Biochemist: The target is a SpoIIAA-like protein from Pseudomonadota: MPVHWTISHPTRLVVAVAKDEVSIQDIEQYFAGVTAGGAMSYRKIFEIAATARGLDPAGLEKLGARLLYYAQHGQVGPVAIVAPTDESYAQAEIFAKAAKVRRPLAIFREMHEARHWLDAQPVEQPAKS

The starting minibinder is: LSPELQREQRRLERLFEYNHPVPVLPGGPPRTDAALRRRVEILAALAARVKAYLGDRVPEAFQ

Predicted structure:
């Protein structure tokens, strides 16, 4: 399984990494796992590792549409996407454009930028979660 | 089970205890060195990202 994640219930945080050969099914399994784990409303950080492959534009658009479908099941928390390469950054942008979900979403090259952004999300206080 | 792999698993689990993340891992406790090695690899990949997320907030015990 090329997508790995951890769910922290006390801090309401999901940390995930996609690496090596990544399919649409792998990412859909991640989304289903977060939903089943009750963490859809949590803050999320998702890294597209430099070794990640298999994310083509059509697949990324499909993933964006799939996320919108799953988001109709409840509140969706903010996500910071860590995309360290120009290629992964462009891939994240394609996904973000297709994902018309009402939640804060931002793309960064480095993890510490994503952390600072998530820390600065006062509007995303877990008052609704 | 390999004592070195078990030690490494416990070191990585301390990071998760600090942040209280629950890794989503298949199956129960590992019963073979191969299963333990795979669990350590997954924990290490996740721990690296949690550590990068925490930055200078990493507890001294993680070292």
């Amino acid at each position: 399984m090329p997508v790995h994640w951890t769910i922290s219930h006390p801090t309401r945080l999901v940390v995930a990494v996609a690496k090596d050969e990544v399919s649409i099914q792998d990412i859909e399994q991640y989304f289903a796992g977060v939903t089943a784990g009750g963490a859809m409303s949590y803050r999320k950080i998702f890294e597209i590792a430099a070794t990640a492959r298999g994310l083509d534009p059509a697949g990324l658009e499909k993933l964006g549409a799939r996320l919108l479908y799953y988001a109709q099941h409840g509140q969706v928390g903010p996500v910071a996407i860590v995309a360290p390469t120009d290629e992964s950054y462009a891939q994240a942008e394609i996904f973000a454009k297709a994902a018309k979900v009402r939640r804060p979403l931002a793309i960064f090259r480095e993890m510490h930028e994503a952390r600072h952004w998530l820390d600065a999300q006062p509007v995303e206080q877990p008052a609704k979660s | 089970l390999s004592p070195e792999l078990q030690r490494e698993q416990r070191r990585l689990e301390r990071l998760f205890e600090y942040n209280h993340p629950v890794p989503v891992l298949p199956g129960g406790p590992p019963r073979t060195d191969a299963a333990l090695r795979r669990r350590v690899e997954i924990l290490a990949a996740l721990a690296a990202r949690v550590k990068a997320y925490l930055g200078d907030r990493v507890p001294e015990a993680f070292q």

Structural biologist: All structures and binding changes here are computed predictions, not measurements.

Biochemist: Is the Val22Trp/Arg38Phe variant going to bind the target worse?

Structural biologist: Yes, it is predicted to bind worse. Binder Val22, in a loop, only grazes target Thr6, and Arg38, in helix 2, only grazes target Met1. With bulky aromatics at both positions, the binder has no reliable placement, so contacts cannot show which edit is responsible. The starting design remains the running best.

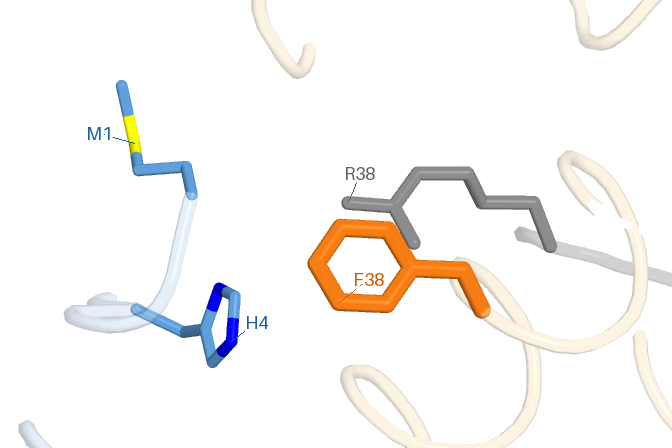
Arg38Phe is shown with target Met1 and His4, with the old side chain gray, the new one orange and target residues blue. Here and below, any dashes link polar atoms that lie close in one sampled model; some don't hold up in repeat predictions, and the text doesn't count them.

Biochemist: Does Leu15Phe make the binder stick better?

Structural biologist: Yes, it improves predicted binding. Position 15 lies in binder helix 1, and neither leucine nor phenylalanine keeps a consistent contact with the target. The larger ring might help the binder's own packing, but the contacts do not explain the gain. Leu15Phe is carried forward.

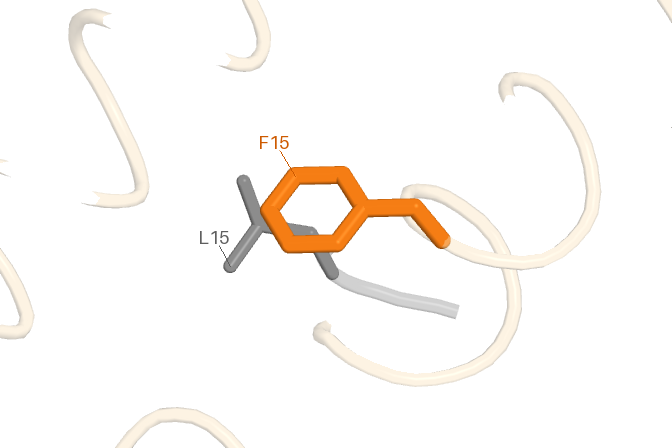
Leu15Phe is shown with no target residue close enough to draw.

Biochemist: Weaker or stronger: the binder with Arg49Ile/Ala52Val?

Structural biologist: Weaker, in the prediction. In binder helix 2, Arg49 forms a salt bridge with target Glu47 and lies against target Val17 and Met111. Isoleucine touches target Val15, Glu47 and Met111, but has no charge to offer. Position 52 meets target Met111 either way. The binder's loop also shifts: His20 gains packing but loses its backbone hydrogen bond to target Ser8, and Val22 loses its bond to target Ile7. The missing salt bridge is a plausible cause, though the edits are not separated. Neither is kept.

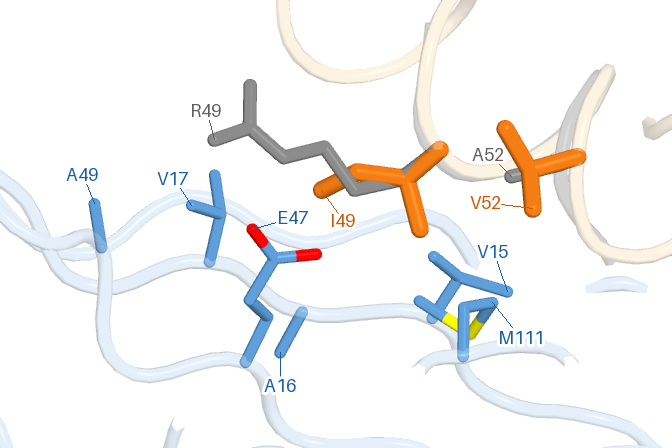
Arg49Ile/Ala52Val is shown with target Val15, Val17, Glu47 and Met111.

Biochemist: Is binding impaired by Arg49Lys/Ala52Tyr?

Structural biologist: Yes, predicted binding is severely impaired. The running best pairs Arg49 with target Glu47 and rests Ala52 on target Met111, whereas this variant cannot be placed with confidence. Lysine keeps the positive charge but lacks arginine's flat, hydrogen-bonding tip, and tyrosine is much bulkier than alanine. Either could matter, and both are dropped.

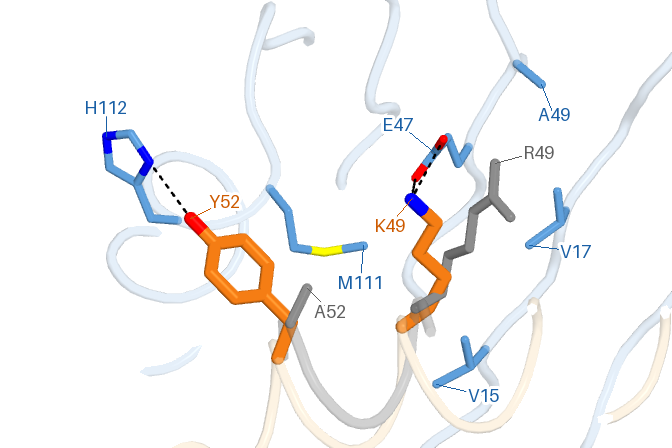
Arg49Lys/Ala52Tyr is shown with target Val17, Glu47, Met111 and His112.

Biochemist: Would Pro21Phe hurt how this binder sticks to the target?

Structural biologist: No, it is predicted to help a great deal. In the running best, loop residue Pro21 rests against target Thr6. Phenylalanine keeps that contact and extends to target Ser8, Leu13 and Val15, all in strands. Its ring probably covers a hydrophobic patch that proline is too short to reach. Elsewhere, binder Leu46 picks up target Thr6, while binder Arg49 loses target Met111. Pro21Phe joins Leu15Phe in the running best.

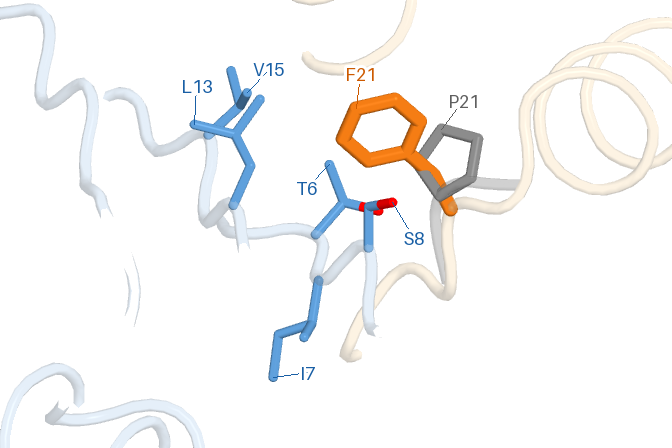
Pro21Phe is shown with target Thr6, Ile7, Ser8, Leu13 and Val15.

Biochemist: Is the Phe21Trp/Ala45Asn variant going to bind worse?

Structural biologist: Yes, the prediction is worse. Tryptophan reaches the same target residues as phenylalanine and adds Ile7, while position 45 in binder helix 2 only brushes target Lys19 either way. Binder Pro26 gains target Met1, but binder His20 loses its backbone hydrogen bond to target Ser8, and binder Val24 comes away from target Ile7. The larger ring may displace the loop, although Ala45Asn could contribute. The running best keeps Phe21 and Ala45.

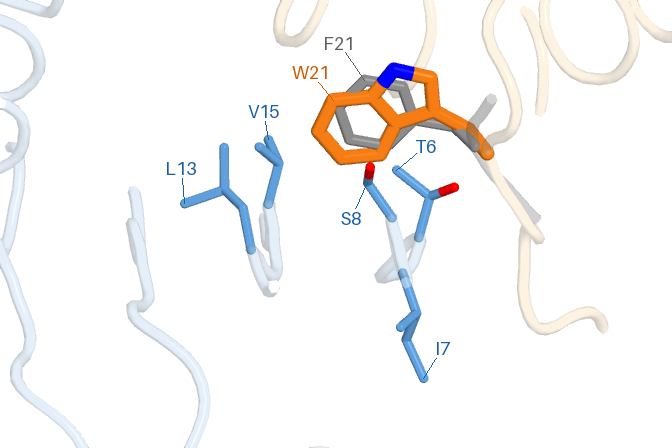
Phe21Trp is shown with target Thr6, Ile7, Ser8, Leu13 and Val15.

Biochemist: In your view, does Glu17Ala make the binder stick better?

Structural biologist: No, predicted binding stays roughly where it was. This position in binder helix 1 has no lasting contact with the target as glutamate or alanine, so its charge seems to matter little to the interface. The edit is not carried forward.

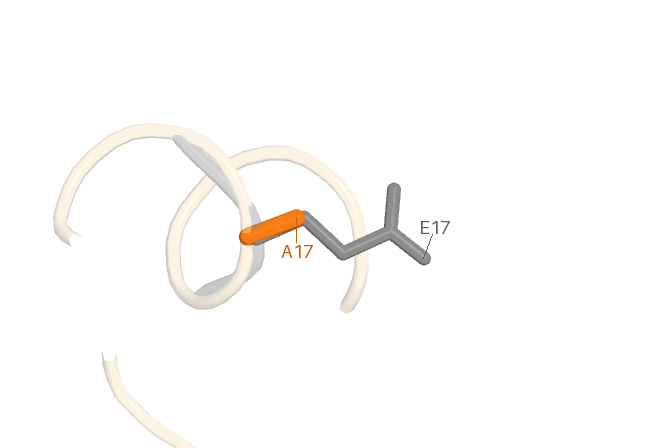
Glu17Ala is shown with no target residue near enough to include.

Biochemist: Weaker or stronger with Arg49Asn?

Structural biologist: Weaker, as modelled. Binder Arg49 lies along target Val17 and Glu47 and pairs with the glutamate's charge. Asparagine still hydrogen-bonds to Glu47, but its packing moves to target Val15 and the salt bridge is gone. This single edit suggests that a short, neutral hydrogen-bond donor cannot replace arginine's reach and charge. Arg49 stays.

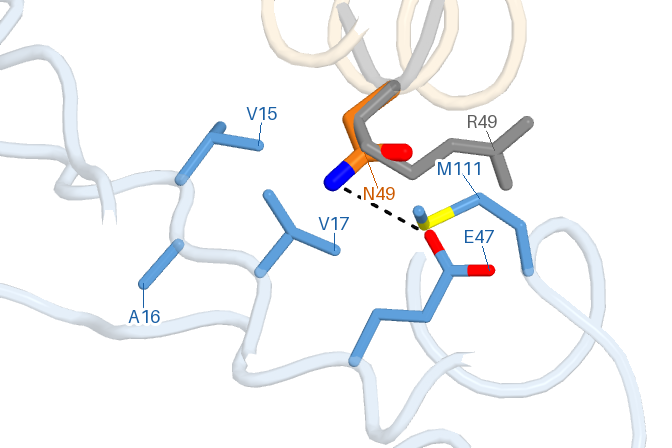
Arg49Asn is shown with target Val15, Val17, Glu47 and Met111.

Biochemist: Is binding impaired by Arg49His?

Structural biologist: Yes, it is predicted to be impaired. Histidine preserves the packing against target Val17 and Glu47, but makes a hydrogen bond to Glu47 in place of the salt bridge. Since histidine is mostly uncharged at neutral pH, this points more directly to the value of a positive charge here. The running best is unchanged.

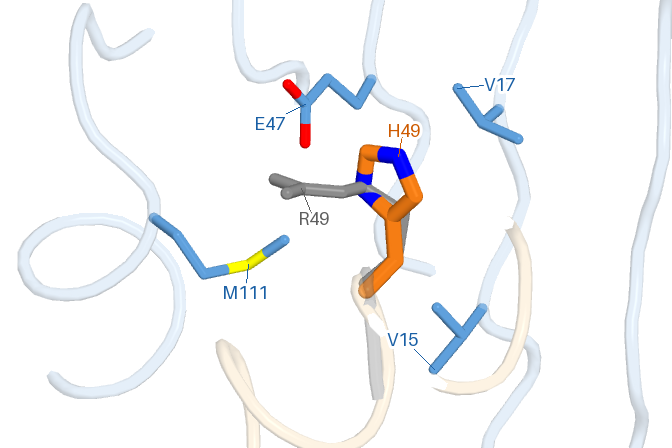
Arg49His is shown with target Val15, Val17, Glu47 and Met111.

Biochemist: Would Ile42Leu/Arg49Ala hurt binding?

Structural biologist: Yes, it is predicted to hurt. Position 42 in binder helix 2 sits against target His4 as either isoleucine or leucine. Alanine at 49 gives up the salt bridge and only skims target Val15, Val17, Glu47 and Met111. Given the single edits at 49, that loss is the likelier cause, though Ile42Leu is not tested alone. Neither is kept.

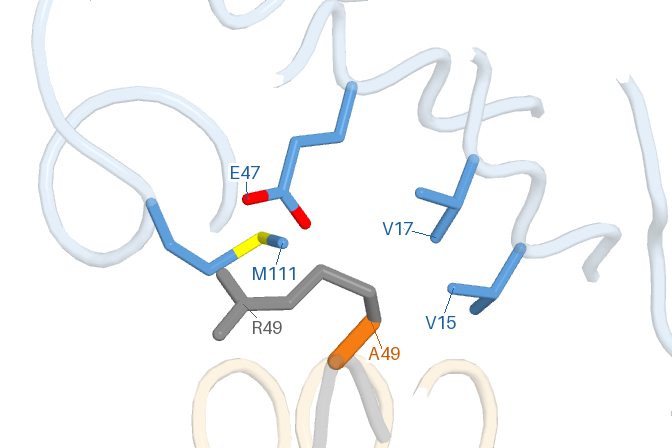
Arg49Ala is shown with target Val15, Val17, Glu47 and Met111.

Biochemist: Is the Phe21Leu/Tyr53Arg variant going to bind worse?

Structural biologist: Yes, far worse in the prediction. Leucine at 21 keeps target Ser8 but loses Thr6, Leu13 and Val15. In binder helix 2, Tyr53 nestles among target Leu13, Ile45, Met111 and Arg115. Arginine there gains a salt bridge with target Asp119, but loses Leu13 and Met111 and brings its charge close to target Arg43. Backbone hydrogen bonding to target Arg115 shifts from binder positions 53 and 54 to 52. Both edits remove hydrophobic contact, so both may contribute, and both are dropped.

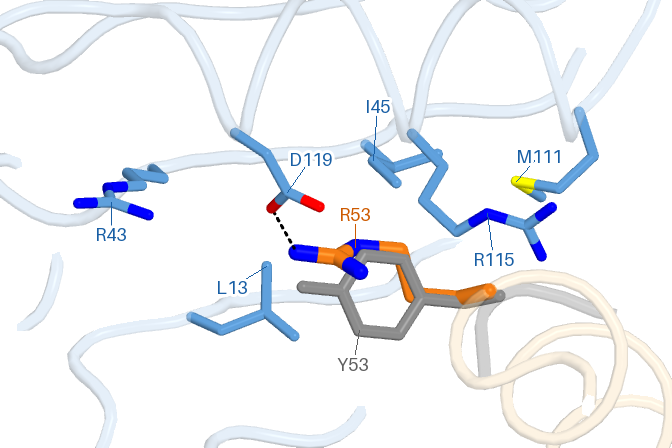
Tyr53Arg is shown with target Leu13, Arg43, Ile45, Met111, Arg115 and Asp119.

Biochemist: Does Asn19Phe/Arg57Glu make the binder stick better?

Structural biologist: Yes, computed binding improves. Binder loop residue Arg57 sits near target Arg115, positive against positive, and glutamate turns that into a salt bridge. In binder helix 1, Asn19 has no persistent target contact in the running best, and phenylalanine only brushes target Ser8. Binder Arg49 also regains target Met111. The charge reversal is the more obvious explanation, but neither edit is isolated. Both enter the running best.

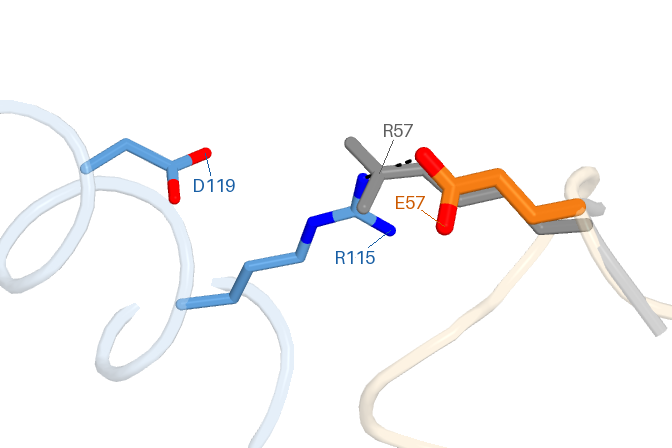
Arg57Glu is shown with target Arg115 and Asp119.

Biochemist: Weaker or stronger: the binder with Phe21Leu/Tyr53Trp?

Structural biologist: Much weaker, by prediction. Tryptophan at 53 retains tyrosine's contacts with target Leu13, Ile45, Met111 and Arg115, including the backbone hydrogen bond. Leucine at 21 again reaches only target Ser8, and binder Arg49 loses target Met111. Both variants containing Phe21Leu fall sharply, which suggests that the ring at 21 matters, although a cost from tryptophan cannot be excluded. Phe21 and Tyr53 stay.

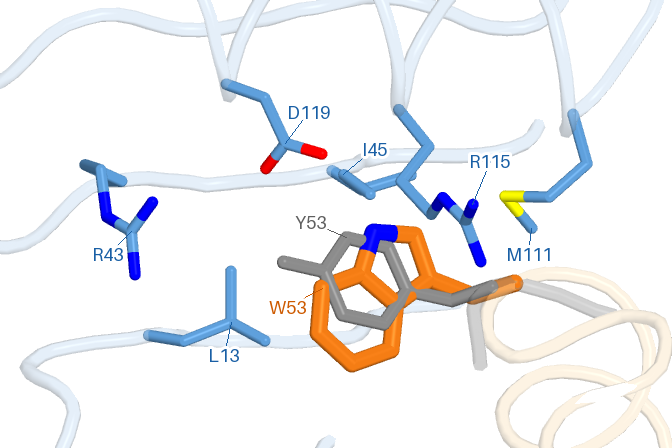
Tyr53Trp is shown with target Leu13, Ile45, Met111 and Arg115.

Biochemist: Is binding impaired by Tyr18Arg/Ala44Ser?

Structural biologist: No, predicted binding is preserved. Position 18 in binder helix 1 and position 44 in helix 2 make no consistent target contact before or after. That probably explains why an added charge and an added hydroxyl change so little. Neither edit is carried forward.

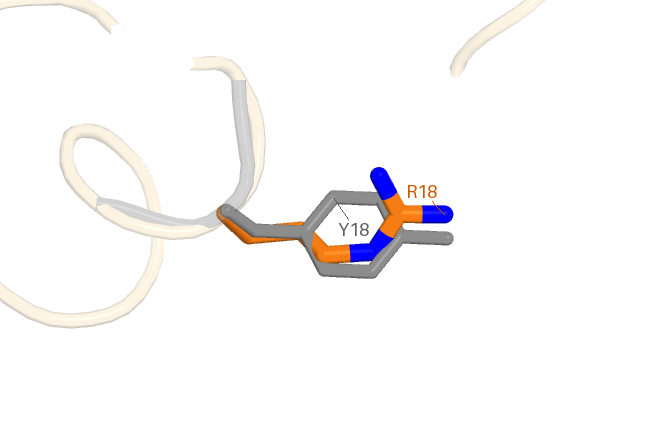
Tyr18Arg is shown with no target residue within drawing distance.

Biochemist: Would Glu4Arg/Val22Glu hurt how the binder sticks?

Structural biologist: No, the prediction shows no real effect. Position 4 in binder helix 1 does not engage the target with either charge. Binder loop residue 22 makes backbone hydrogen bonds with target Thr6 and Ile7, and these survive the switch to glutamate, presumably because they do not need valine's side chain. The running best stays as it is.

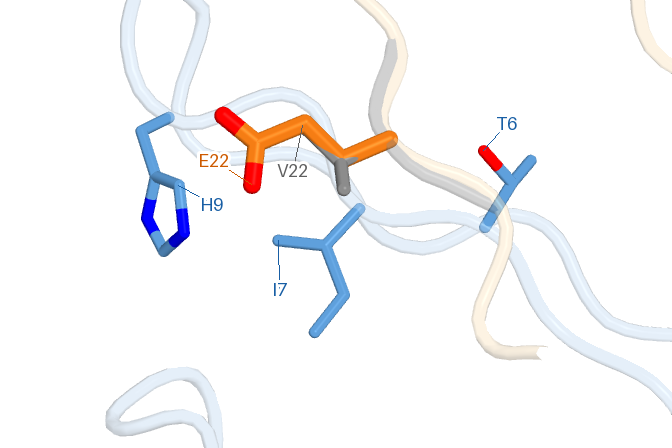
Val22Glu is shown with target Thr6, Ile7 and His9.

Biochemist: Is the Leu46Gln variant going to bind worse?

Structural biologist: Yes, it is expected to bind worse. Leu46 in binder helix 2 lies against target His4, Trp5 and Thr6. Glutamine keeps His4 and Trp5 and adds a hydrogen bond to the Trp5 backbone, but loses Thr6, while binder Arg49 loses target Met111. The new bond probably does not repay the lost packing and the cost of taking an amide out of water. Leu46 stays.

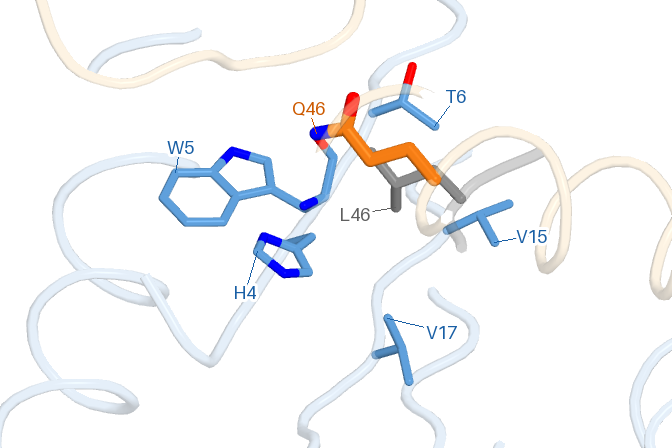
Leu46Gln is shown with target His4, Trp5, Thr6, Val15 and Val17.

Biochemist: Does Ala52Tyr on its own make the binder stick better?

Structural biologist: No, it makes predicted binding worse. Alanine and tyrosine at this helix 2 position both touch target Met111, so the contacts do not explain the drop. The ring gains no new partner and may simply be too bulky. It could also account for part of the Arg49Lys/Ala52Tyr result. Ala52 stays.

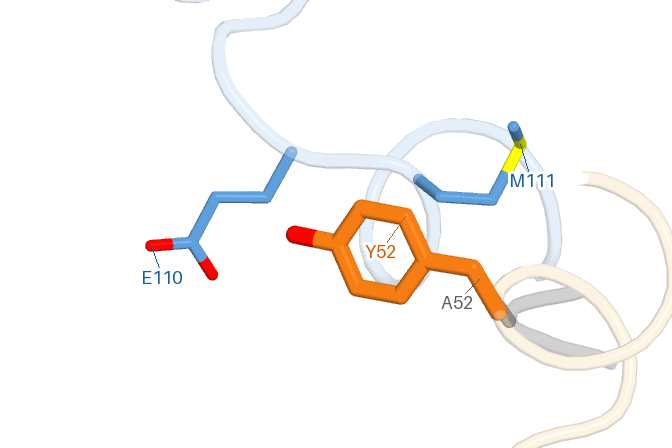
Ala52Tyr is shown with target Glu110 and Met111.

Biochemist: Which design is best overall?

Structural biologist: The one carrying Leu15Phe/Asn19Phe/Pro21Phe/Arg57Glu. Its modelled interface is confident, and it is predicted to bind far better than the start. Its sequence is: LSPELQREQRRLERFFEYFHFVPVLPGGPPRTDAALRRRVEILAALAARVKAYLGDEVPEAFQ

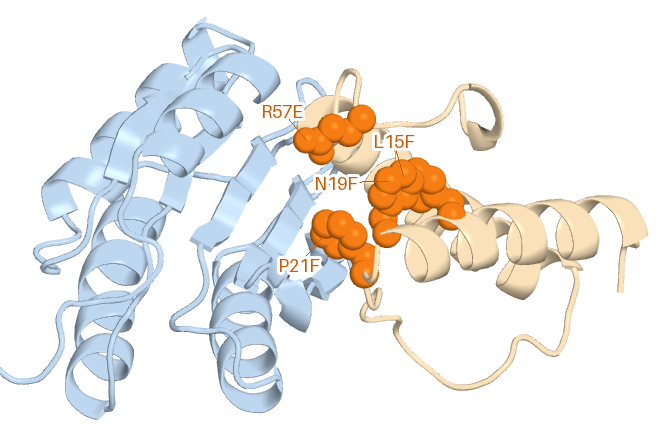
The whole final complex is shown with the target pale blue, the binder pale orange and the side chains that differ from the start as orange spheres.

Biochemist: What does this target want from a binder?

Structural biologist: The predictions favor hydrophobic cover over the target's strands. Binder Phe21 gives the clearest gain, reaching target Leu13 and Val15. Binder Leu46 lies along target His4 to Thr6, with Ile42 against target His4 and Val50 against target Val15. Binder Tyr53 spans target Leu13, Ile45, Met111 and Arg115, although its contribution is never isolated. The binder's loop adds backbone hydrogen bonds through His20, Val22 and Val24.

They also favor complementary charges: arginine at binder position 49 for target Glu47, and probably glutamate at 57 for target Arg115, a gain that comes together with binder Phe19. Binder Phe15 helps for reasons the contacts do not reveal.

They argue against shorter, neutral replacements for Arg49, polar glutamine at 46 and bulky tyrosine at 52. From paired edits only, they also disfavor leucine or tryptophan at 21 and arginine at 53. An added hydrogen bond or salt bridge seems a poor trade here when hydrophobic packing is lost with it.